The target was a putative pterin-4-alpha-carbinolamine dehydratase from Bacteroidota.

Target sequence: MKALTKDEIAGYLALNLKDWTFEGNAIKRDFKIETFVEAFSFMTAIALVLEKIDHHPDWSNSYNKVSIVLSTHSAKGITHHDIDLAEKIDGTYKRYAQ

Starting nanobody, numbered sequentially along the chain: QVQLVESGGGSVQAGGSLRLSCAASGYSVSEFTHGWFRQAPGKEREGVAALIRSTGRAYYADSVKGRFTVSLDNAKNTVYLQMNSLKPEDTALYYCAAFDPRQGGRITLESFTYWGQGTQVTVSA

Computed backbone of the complex, before any changes:
Amino acid sequence: MKALTKDEIAGYLALNLKDWTFEGNAIKRDFKIETFVEAFSFMTAIALVLEKIDHHPDWSNSYNKVSIVLSTHSAKGITHHDIDLAEKIDGTYKRYAQ
Amino acid sequence: QVQLVESGGGSVQAGGSLRLSCAASGYSVSEFTHGWFRQAPGKEREGVAALIRSTGRAYYADSVKGRFTVSLDNAKNTVYLQMNSLKPEDTALYYCAAFDPRQGGRITLESFTYWGQGTQVTVSA
């Protein structure tokens, strides 16, 4: 499993993941949703995707906020798995935004 | 000081082709990663293509894949976007931008710190 270079990551963030940030060995995004129940529902919808592809984030929830951190530990960095998952998470978020 | 200047925009009928140029000064185009971006009226700016310095690979948005090709010419210090099979949906102001891969720390969309002024592309039906 090969980690992406910094400029590959910059390219992907610029093309499809404009709200994500690369820092350290991970990409990160914070999500704000209207209510706690909807934030929990958002996390549940993502959990189904995570189990299907067997790739799990470091994440946290505080009331209506969800913070998601993606990396591939075995690659000690970011791989296409992280990019693909981030795109799916953003897609899921569209149902909960506003 | 780093500067980017786009050219080659214009009006063309659907199915036509244009080649955009991004003339760089203040650095060698082989040293930075480059992106092409576009913004249509009333829409958010979107990434179109990227040419990655570290790998030499090009990446494209799904909407342009197979129709657009990004390349560079070291002798002219210029990055190109070849646009084929143009559609009315491609109508936009096109920008080139550069990312210095030597920067450390956090990477965001704002890490593309050098931008040109843009060149207009209009595709009529």

All structures and outcomes described here were computed, and none has been checked by experiment.

## Step 1: R53W

Our model estimated that R53W, in CDR2, left binding about unchanged. The arginine had only grazed the target's D7, and the tryptophan made a backbone hydrogen bond to the same residue. Such a bond needs no particular side chain, which may explain the tolerance. The starting design remained the parent.

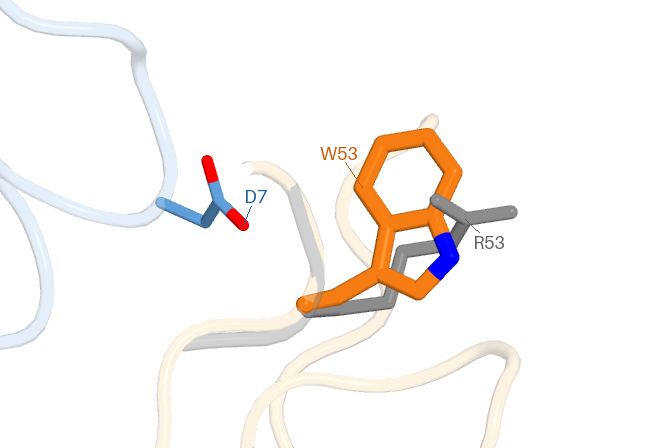
R53W beside the target's D7, with the old side chain in gray, the new one in orange and target residues in blue. These views use one predicted model apiece and draw its polar contacts as dashes; the text follows the consensus of the predictions, so the two can differ.

## Step 2: T55Y, P101I and L109M

Combining T55Y in CDR2 with P101I and L109M in CDR3 brought a large loss of predicted affinity. In the parent, these positions rested against the target's E8, D7 and A14, respectively. The variant could not be placed reliably on the target, so no single replacement could be blamed. All three were dropped.

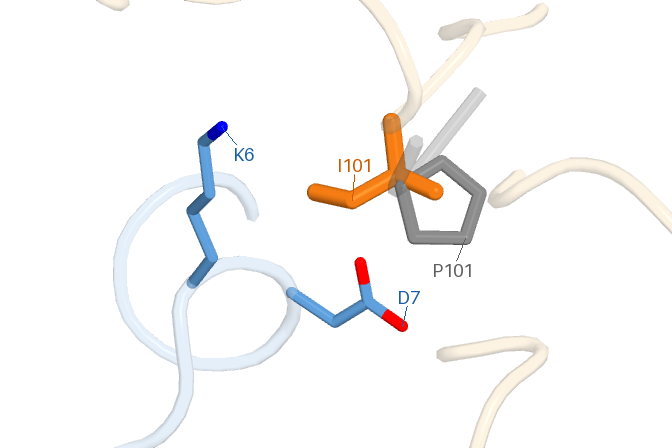
P101I with the target's K6 and D7.

## Step 3: R53G and L109M

The binder with R53G and L109M was predicted to underperform the parent. G53 had no lasting contact, and M109 gave up the leucine's packing against the target's A14 for a glancing touch on K18. The binder's T33 also lost its hold on D7, and S54 its hydrogen bond to the target's T5. Glycine may have loosened CDR2, or methionine may have fitted poorly. Neither was kept.

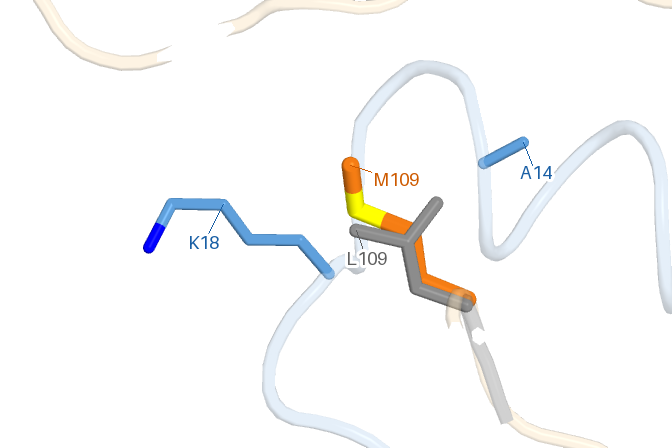
L109M with the target's A14 and K18.

## Step 4: L109V and F112W

With L109V and F112W in CDR3, the binder was expected to hold the target more tightly. V109 kept the contact with the target's A14 and added K18, while W112 covered A10 and A14 as the phenylalanine had. These small helix alanines leave room for a broad ring to lie close.

The pair came out ahead even though the binder's Y59 lost its hydrogen bond to E8, but this step could not divide the credit. The variant became the parent.

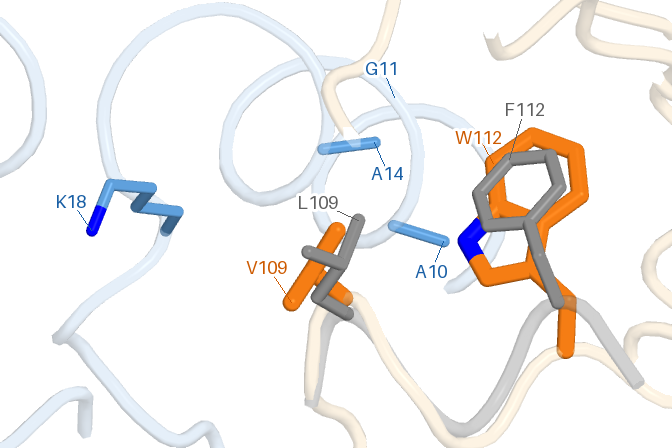
F112W and L109V with the target's A10, G11, A14 and K18.

## Step 5: F99V, I107T and T108K

Our model estimated that F99V, I107T and T108K together sharply diminished binding, and it found no dependable bound arrangement. In the parent's CDR3, F99 lay against the target's K6, D7 and A10, and T108 against T21. I107 touched K6, A10 and F22 and paired its backbone with that of F22. Shrinking one hydrophobic side chain and making another polar plausibly undermined this patch, though the lysine could also have contributed. The parent stayed.

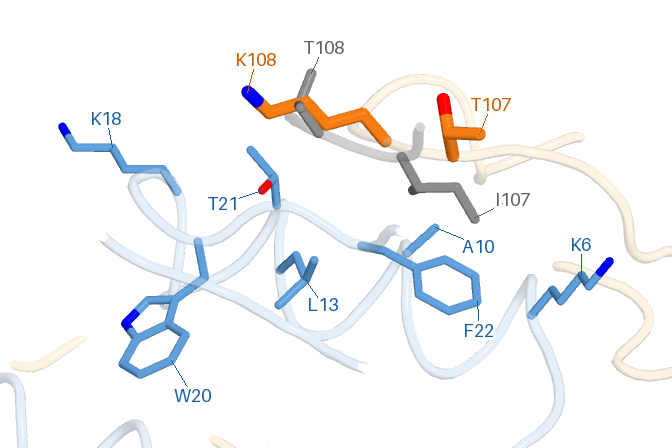
I107T and T108K with target residues including K6, A10, T21 and F22.

## Step 6: R106P

R106P, in CDR3, gave a gain in predicted affinity. The arginine had leaned on T21 and E23 in the target's strand, though its starting salt bridge to E23 was already absent in this parent. Proline touched only E23.

Nearby, the binder's P101 gained a backbone hydrogen bond to K6 and packing against D7, while S54 lost a hydrogen bond to D7. Proline restricts the backbone, so it may have held the loop in a favorable shape. R106P was carried forward.

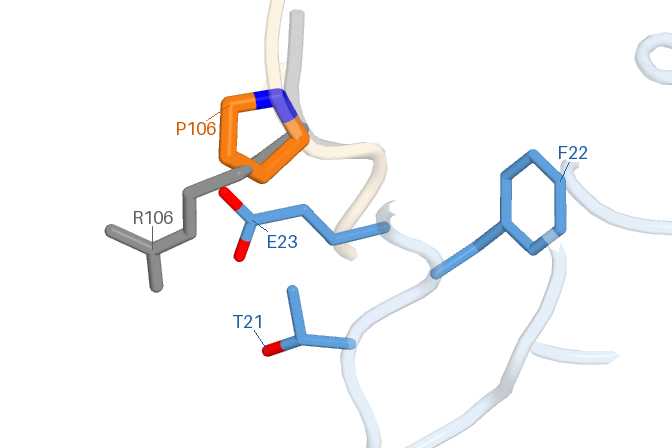
R106P with the target's T21, F22 and E23.

## Step 7: Y59F, P106W and I107R

The binder with Y59F in CDR2, plus P106W and I107R in CDR3, fell far behind the parent in predicted binding. F59 spread from the target's Y12 onto E8, G11 and L15, and W106 moved from E23 to K6, I9 and F22. R107, however, only brushed F22 and E23, losing the isoleucine's packing and its backbone bond to F22. The binder's T108 also left T21.

Broader contacts elsewhere apparently could not make up for a disrupted pairing with the target's strand. The set was discarded.

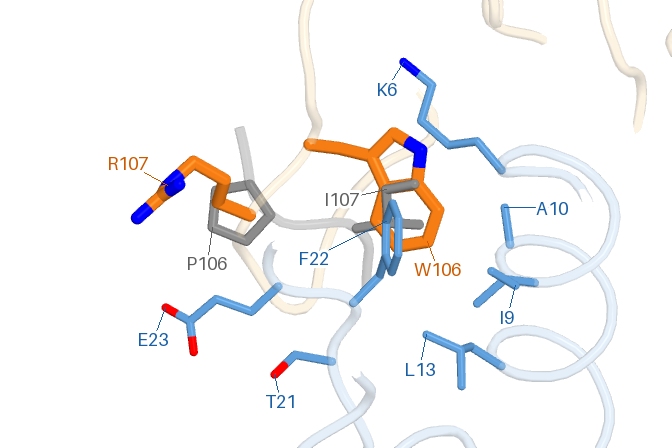
P106W and I107R with target residues including K6, I9, A10, F22 and E23.

## Step 8: A50P, R53Q and I107V

With A50P and R53Q in CDR2 and I107V in CDR3, modelled binding became tighter. P50 settled against the target's G11 and L15, which alanine had scarcely reached. Q53 exchanged the salt bridge that arginine made with D7 in this parent for a backbone hydrogen bond. V107, still branched and nonpolar, preserved the isoleucine's contacts, including the backbone bond to F22.

New hydrogen bonds also linked the binder's S54 to D7, Y59 to E8 and W112 to the backbone of A10. The fit seemed snugger along the helix, although no replacement could be credited alone. This variant became the parent.

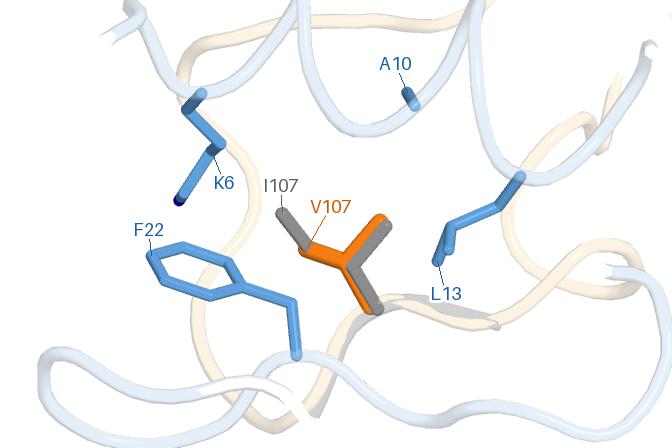
I107V with the target's K6, A10, L13 and F22.

## Step 9: W112F

Our model estimated that W112F, a return to the starting residue, diminished binding. Phenylalanine still met the target's A10 but lost A14, and it lacks the ring NH with which tryptophan could bond to the A10 backbone. This single replacement showed that tryptophan was preferred here, probably for both its reach and its hydrogen bond. W112 was retained.

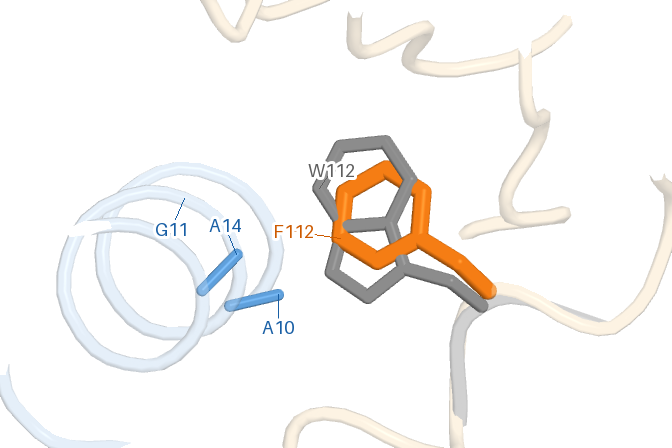
W112F with the target's A10, G11 and A14.

## Step 10: W112V

W112V caused a large drop in predicted affinity, and the complex no longer had a trustworthy arrangement. Valine offers neither a broad surface for the target's A10 and A14 nor a side-chain hydrogen bond donor. The order of tryptophan, phenylalanine, then valine suggested that this position needed a large aromatic ring. The parent was unchanged.

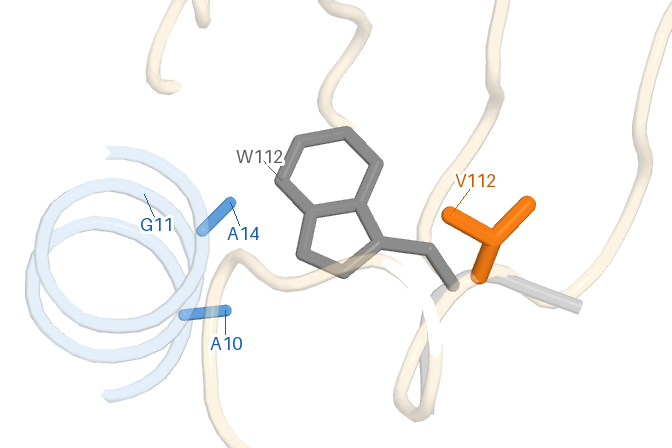
W112V laid onto the parent's pose, with the target's A10, G11 and A14.

## Step 11: F99R

The binder with F99R was predicted to bind less well than the parent. Arginine formed a salt bridge with the target's D7 and kept the contact with A10, but lost the phenylalanine's packing against K6 and D7. In CDR2, Q53 and S54 lost their backbone hydrogen bonds to D7, and S54 no longer rested on the target's T5. The new charge pair seemed to cost more in the surrounding network than it returned, so F99 stayed.

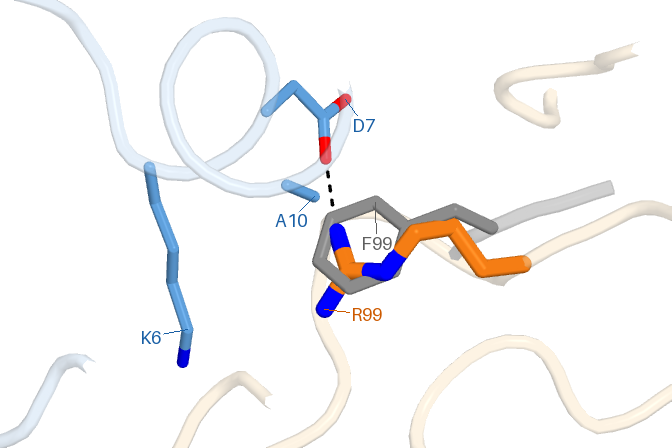
F99R with the target's K6, D7 and A10.

## Step 12: S54T, F99L and W112Q

With S54T, F99L and W112Q, expected binding was much looser, and no reliable placement emerged. The parent's S54 had been hydrogen bonded to the target's T5 and D7, while F99 and W112 covered the helix from K6 to A14. Losing both rings was a likely cause, given the earlier single replacements at those positions. The effect of threonine remained unknown, and nothing was carried forward.

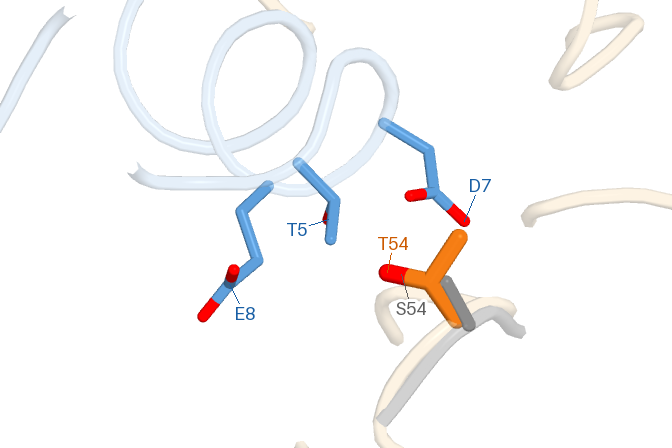
S54T laid onto the parent's pose, with the target's T5, D7 and E8.

## Step 13: I52K

Our model estimated that I52K, in CDR2, greatly diminished binding. Isoleucine had lain across the target's D7 and E8, whereas lysine formed a salt bridge with E8 and left D7. The binder also lost the T33 hydrogen bond to D7 and, in its framework, the E44 salt bridge to K18 and the G47 backbone bond to A14.

Such scattered losses suggested that the whole binder had shifted. Even beside acidic residues, a shape-matching hydrophobic side chain appeared more useful than an opposite charge. I52 was kept.

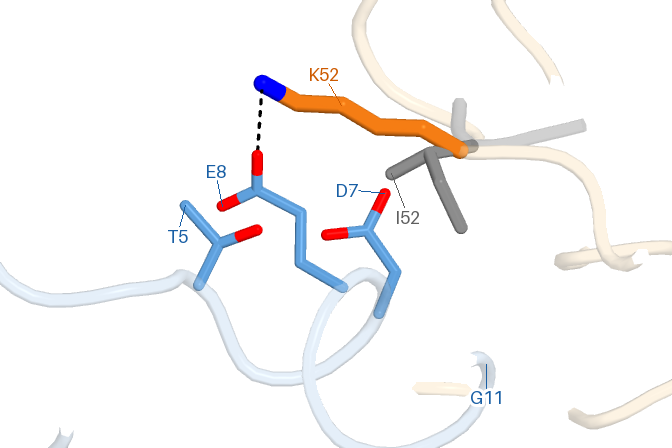
I52K with the target's T5, D7, E8 and G11.

## Step 14: P106Y and V109D

P106Y with V109D produced a steep loss of predicted affinity. Neither new CDR3 residue kept a steady contact, where proline had touched the target's E23 and valine A14 and K18. The binder's V107 also slipped off A10, F99 left K6, and Y59 lost its bond to E8. Removing the proline may have relaxed the loop, and a charged aspartate was probably a poor neighbor for A14, despite the nearby lysine. Both were dropped.

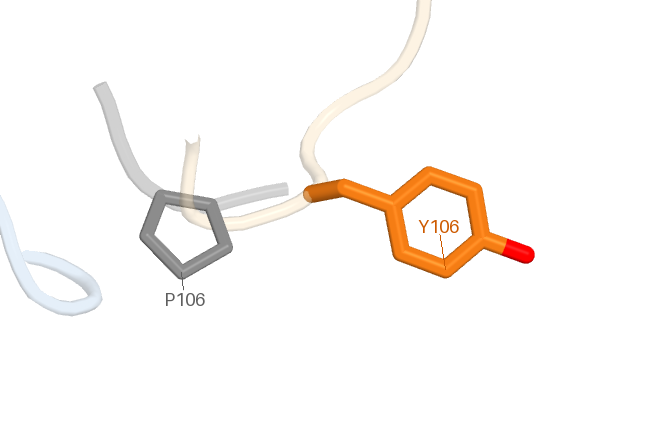
P106Y with the old binder laid onto the new pose, where no target residue is close enough to be drawn.

## Step 15: G104I and T108I

The binder with G104I and T108I in CDR3 was expected to underperform the parent. I108 touched the target's T21 just as threonine had, while I104 lost only the glycine's faint contact with K6. These contacts did little to explain the result. Glycine may have allowed a loop shape that isoleucine resisted, but it was not tested alone. The parent stayed.

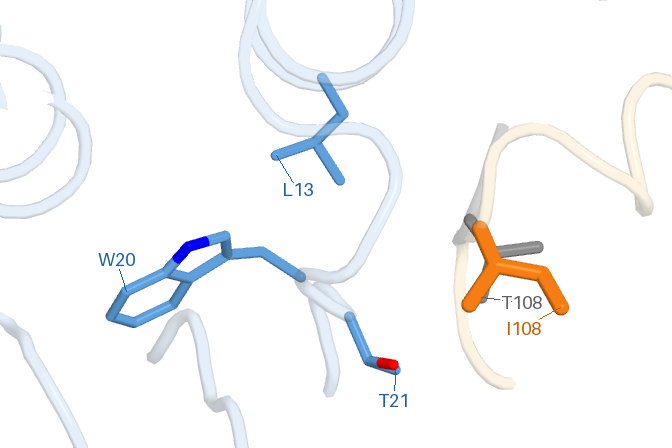
T108I with the target's L13, W20 and T21.

## Step 16: T33I

With T33I in CDR1, modelled binding was far weaker. Isoleucine still pressed against the target's D7 but had no hydroxyl to hydrogen bond with it. The binder's F99 also lost contact with K6 and D7, and S54 its packing against T5. Enclosing an aspartate while removing its polar partner is usually costly, and the extra bulk may have displaced the neighbors. T33 was retained.

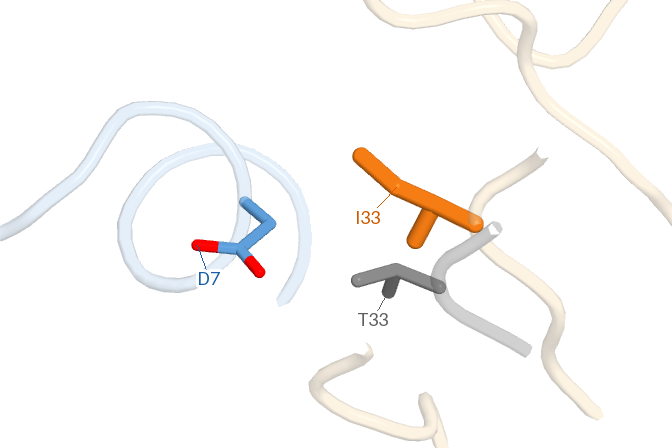
T33I with the target's D7.

## Step 17: S54L, T55K and Q103W

Our model estimated that S54L and T55K in CDR2, with Q103W in CDR3, weakened binding severely. W103 kept the backbone bond to the target's K6, but L54 and K55 lost their predecessors' hold on T5, D7 and E8. The binder's L51 took over the D7 and E8 contacts from I52, and R57 paired with E8. CDR2 appeared to have slid, perhaps because the longer side chains did not fit at the start of the helix. None was kept.

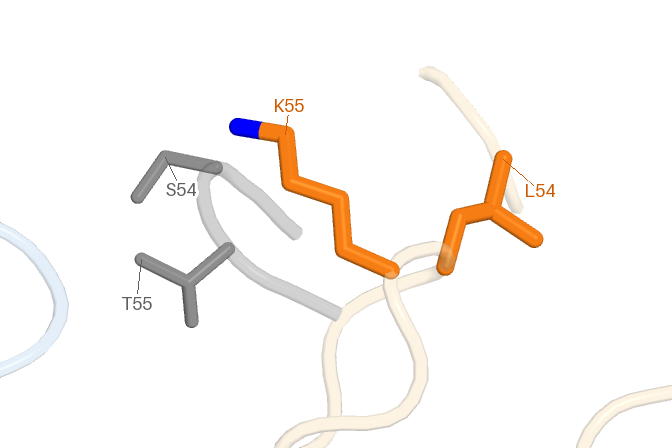
S54L and T55K with the old binder laid onto the new pose, where no target residue is close enough to be drawn.

## Step 18: T33N, I52S and Y59R

Together, T33N, I52S and Y59R lowered predicted affinity. N33 touched the target's D7 without a hydrogen bond, while S52 supplied one but lost the isoleucine's packing against D7 and E8. R59 turned the tyrosine's hydrogen bond to E8 into a salt bridge, and both bonded to and rested against Y12.

Elsewhere, the binder's F99 left D7, S54 lost its packing against T5, and W112 lost its bond to A10. The added polar contacts apparently did not repay the looser fit, and the parent stood.

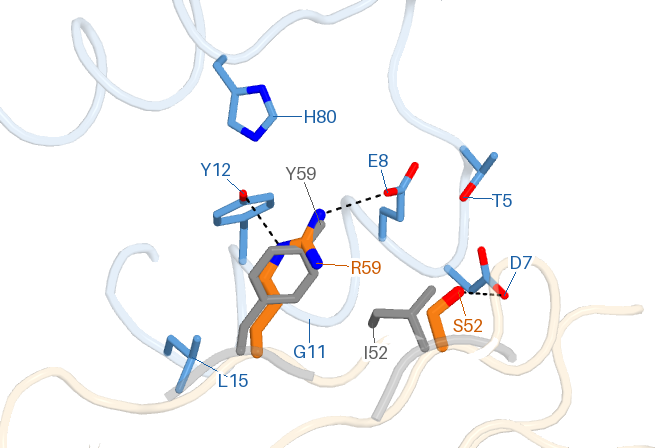
Y59R and I52S with target residues including D7, E8 and Y12.

## The resulting design

The best design came from step 8 and carried A50P, R53Q, R106P, V107 in place of isoleucine, L109V and F112W. It was predicted to bind far better than the starting nanobody, with a confidently modelled interface.

Final sequence: QVQLVESGGGSVQAGGSLRLSCAASGYSVSEFTHGWFRQAPGKEREGVAPLIQSTGRAYYADSVKGRFTVSLDNAKNTVYLQMNSLKPEDTALYYCAAFDPRQGGPVTVESWTYWGQGTQVTVSA

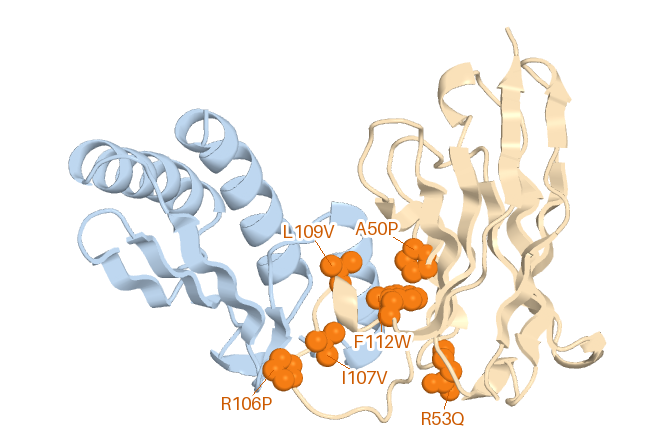
The whole final complex, with the target in pale blue, the binder in pale orange and side chains that differ from the start as orange spheres.

## What this target wants

The predictions favored close cover of the target's helix from K6 to L15. Around the target's D7, they preferred small hydroxyl side chains at binder positions 33 and 54, flanked by hydrophobic I52 and F99. Over A10 and A14, they favored tryptophan at 112, with its broad ring and hydrogen bond donor. The binder's P50, Y59 and V109 extended that cover, while framework residues F37, E44 and G47 met the target's A14 and K18, though none of these was tested alone.

Along the target's strand, the predictions favored proline at binder position 106 and a branched, nonpolar residue at 107 that kept the backbone pairing with F22. Binder position 53 was more forgiving.

They argued against shrinking the ring at 112, removing the hydroxyl at 33, or placing positive charges at 52 or 99 simply because the target was acidic there. Salt bridges at those two positions came with lost contacts elsewhere and weaker predicted binding.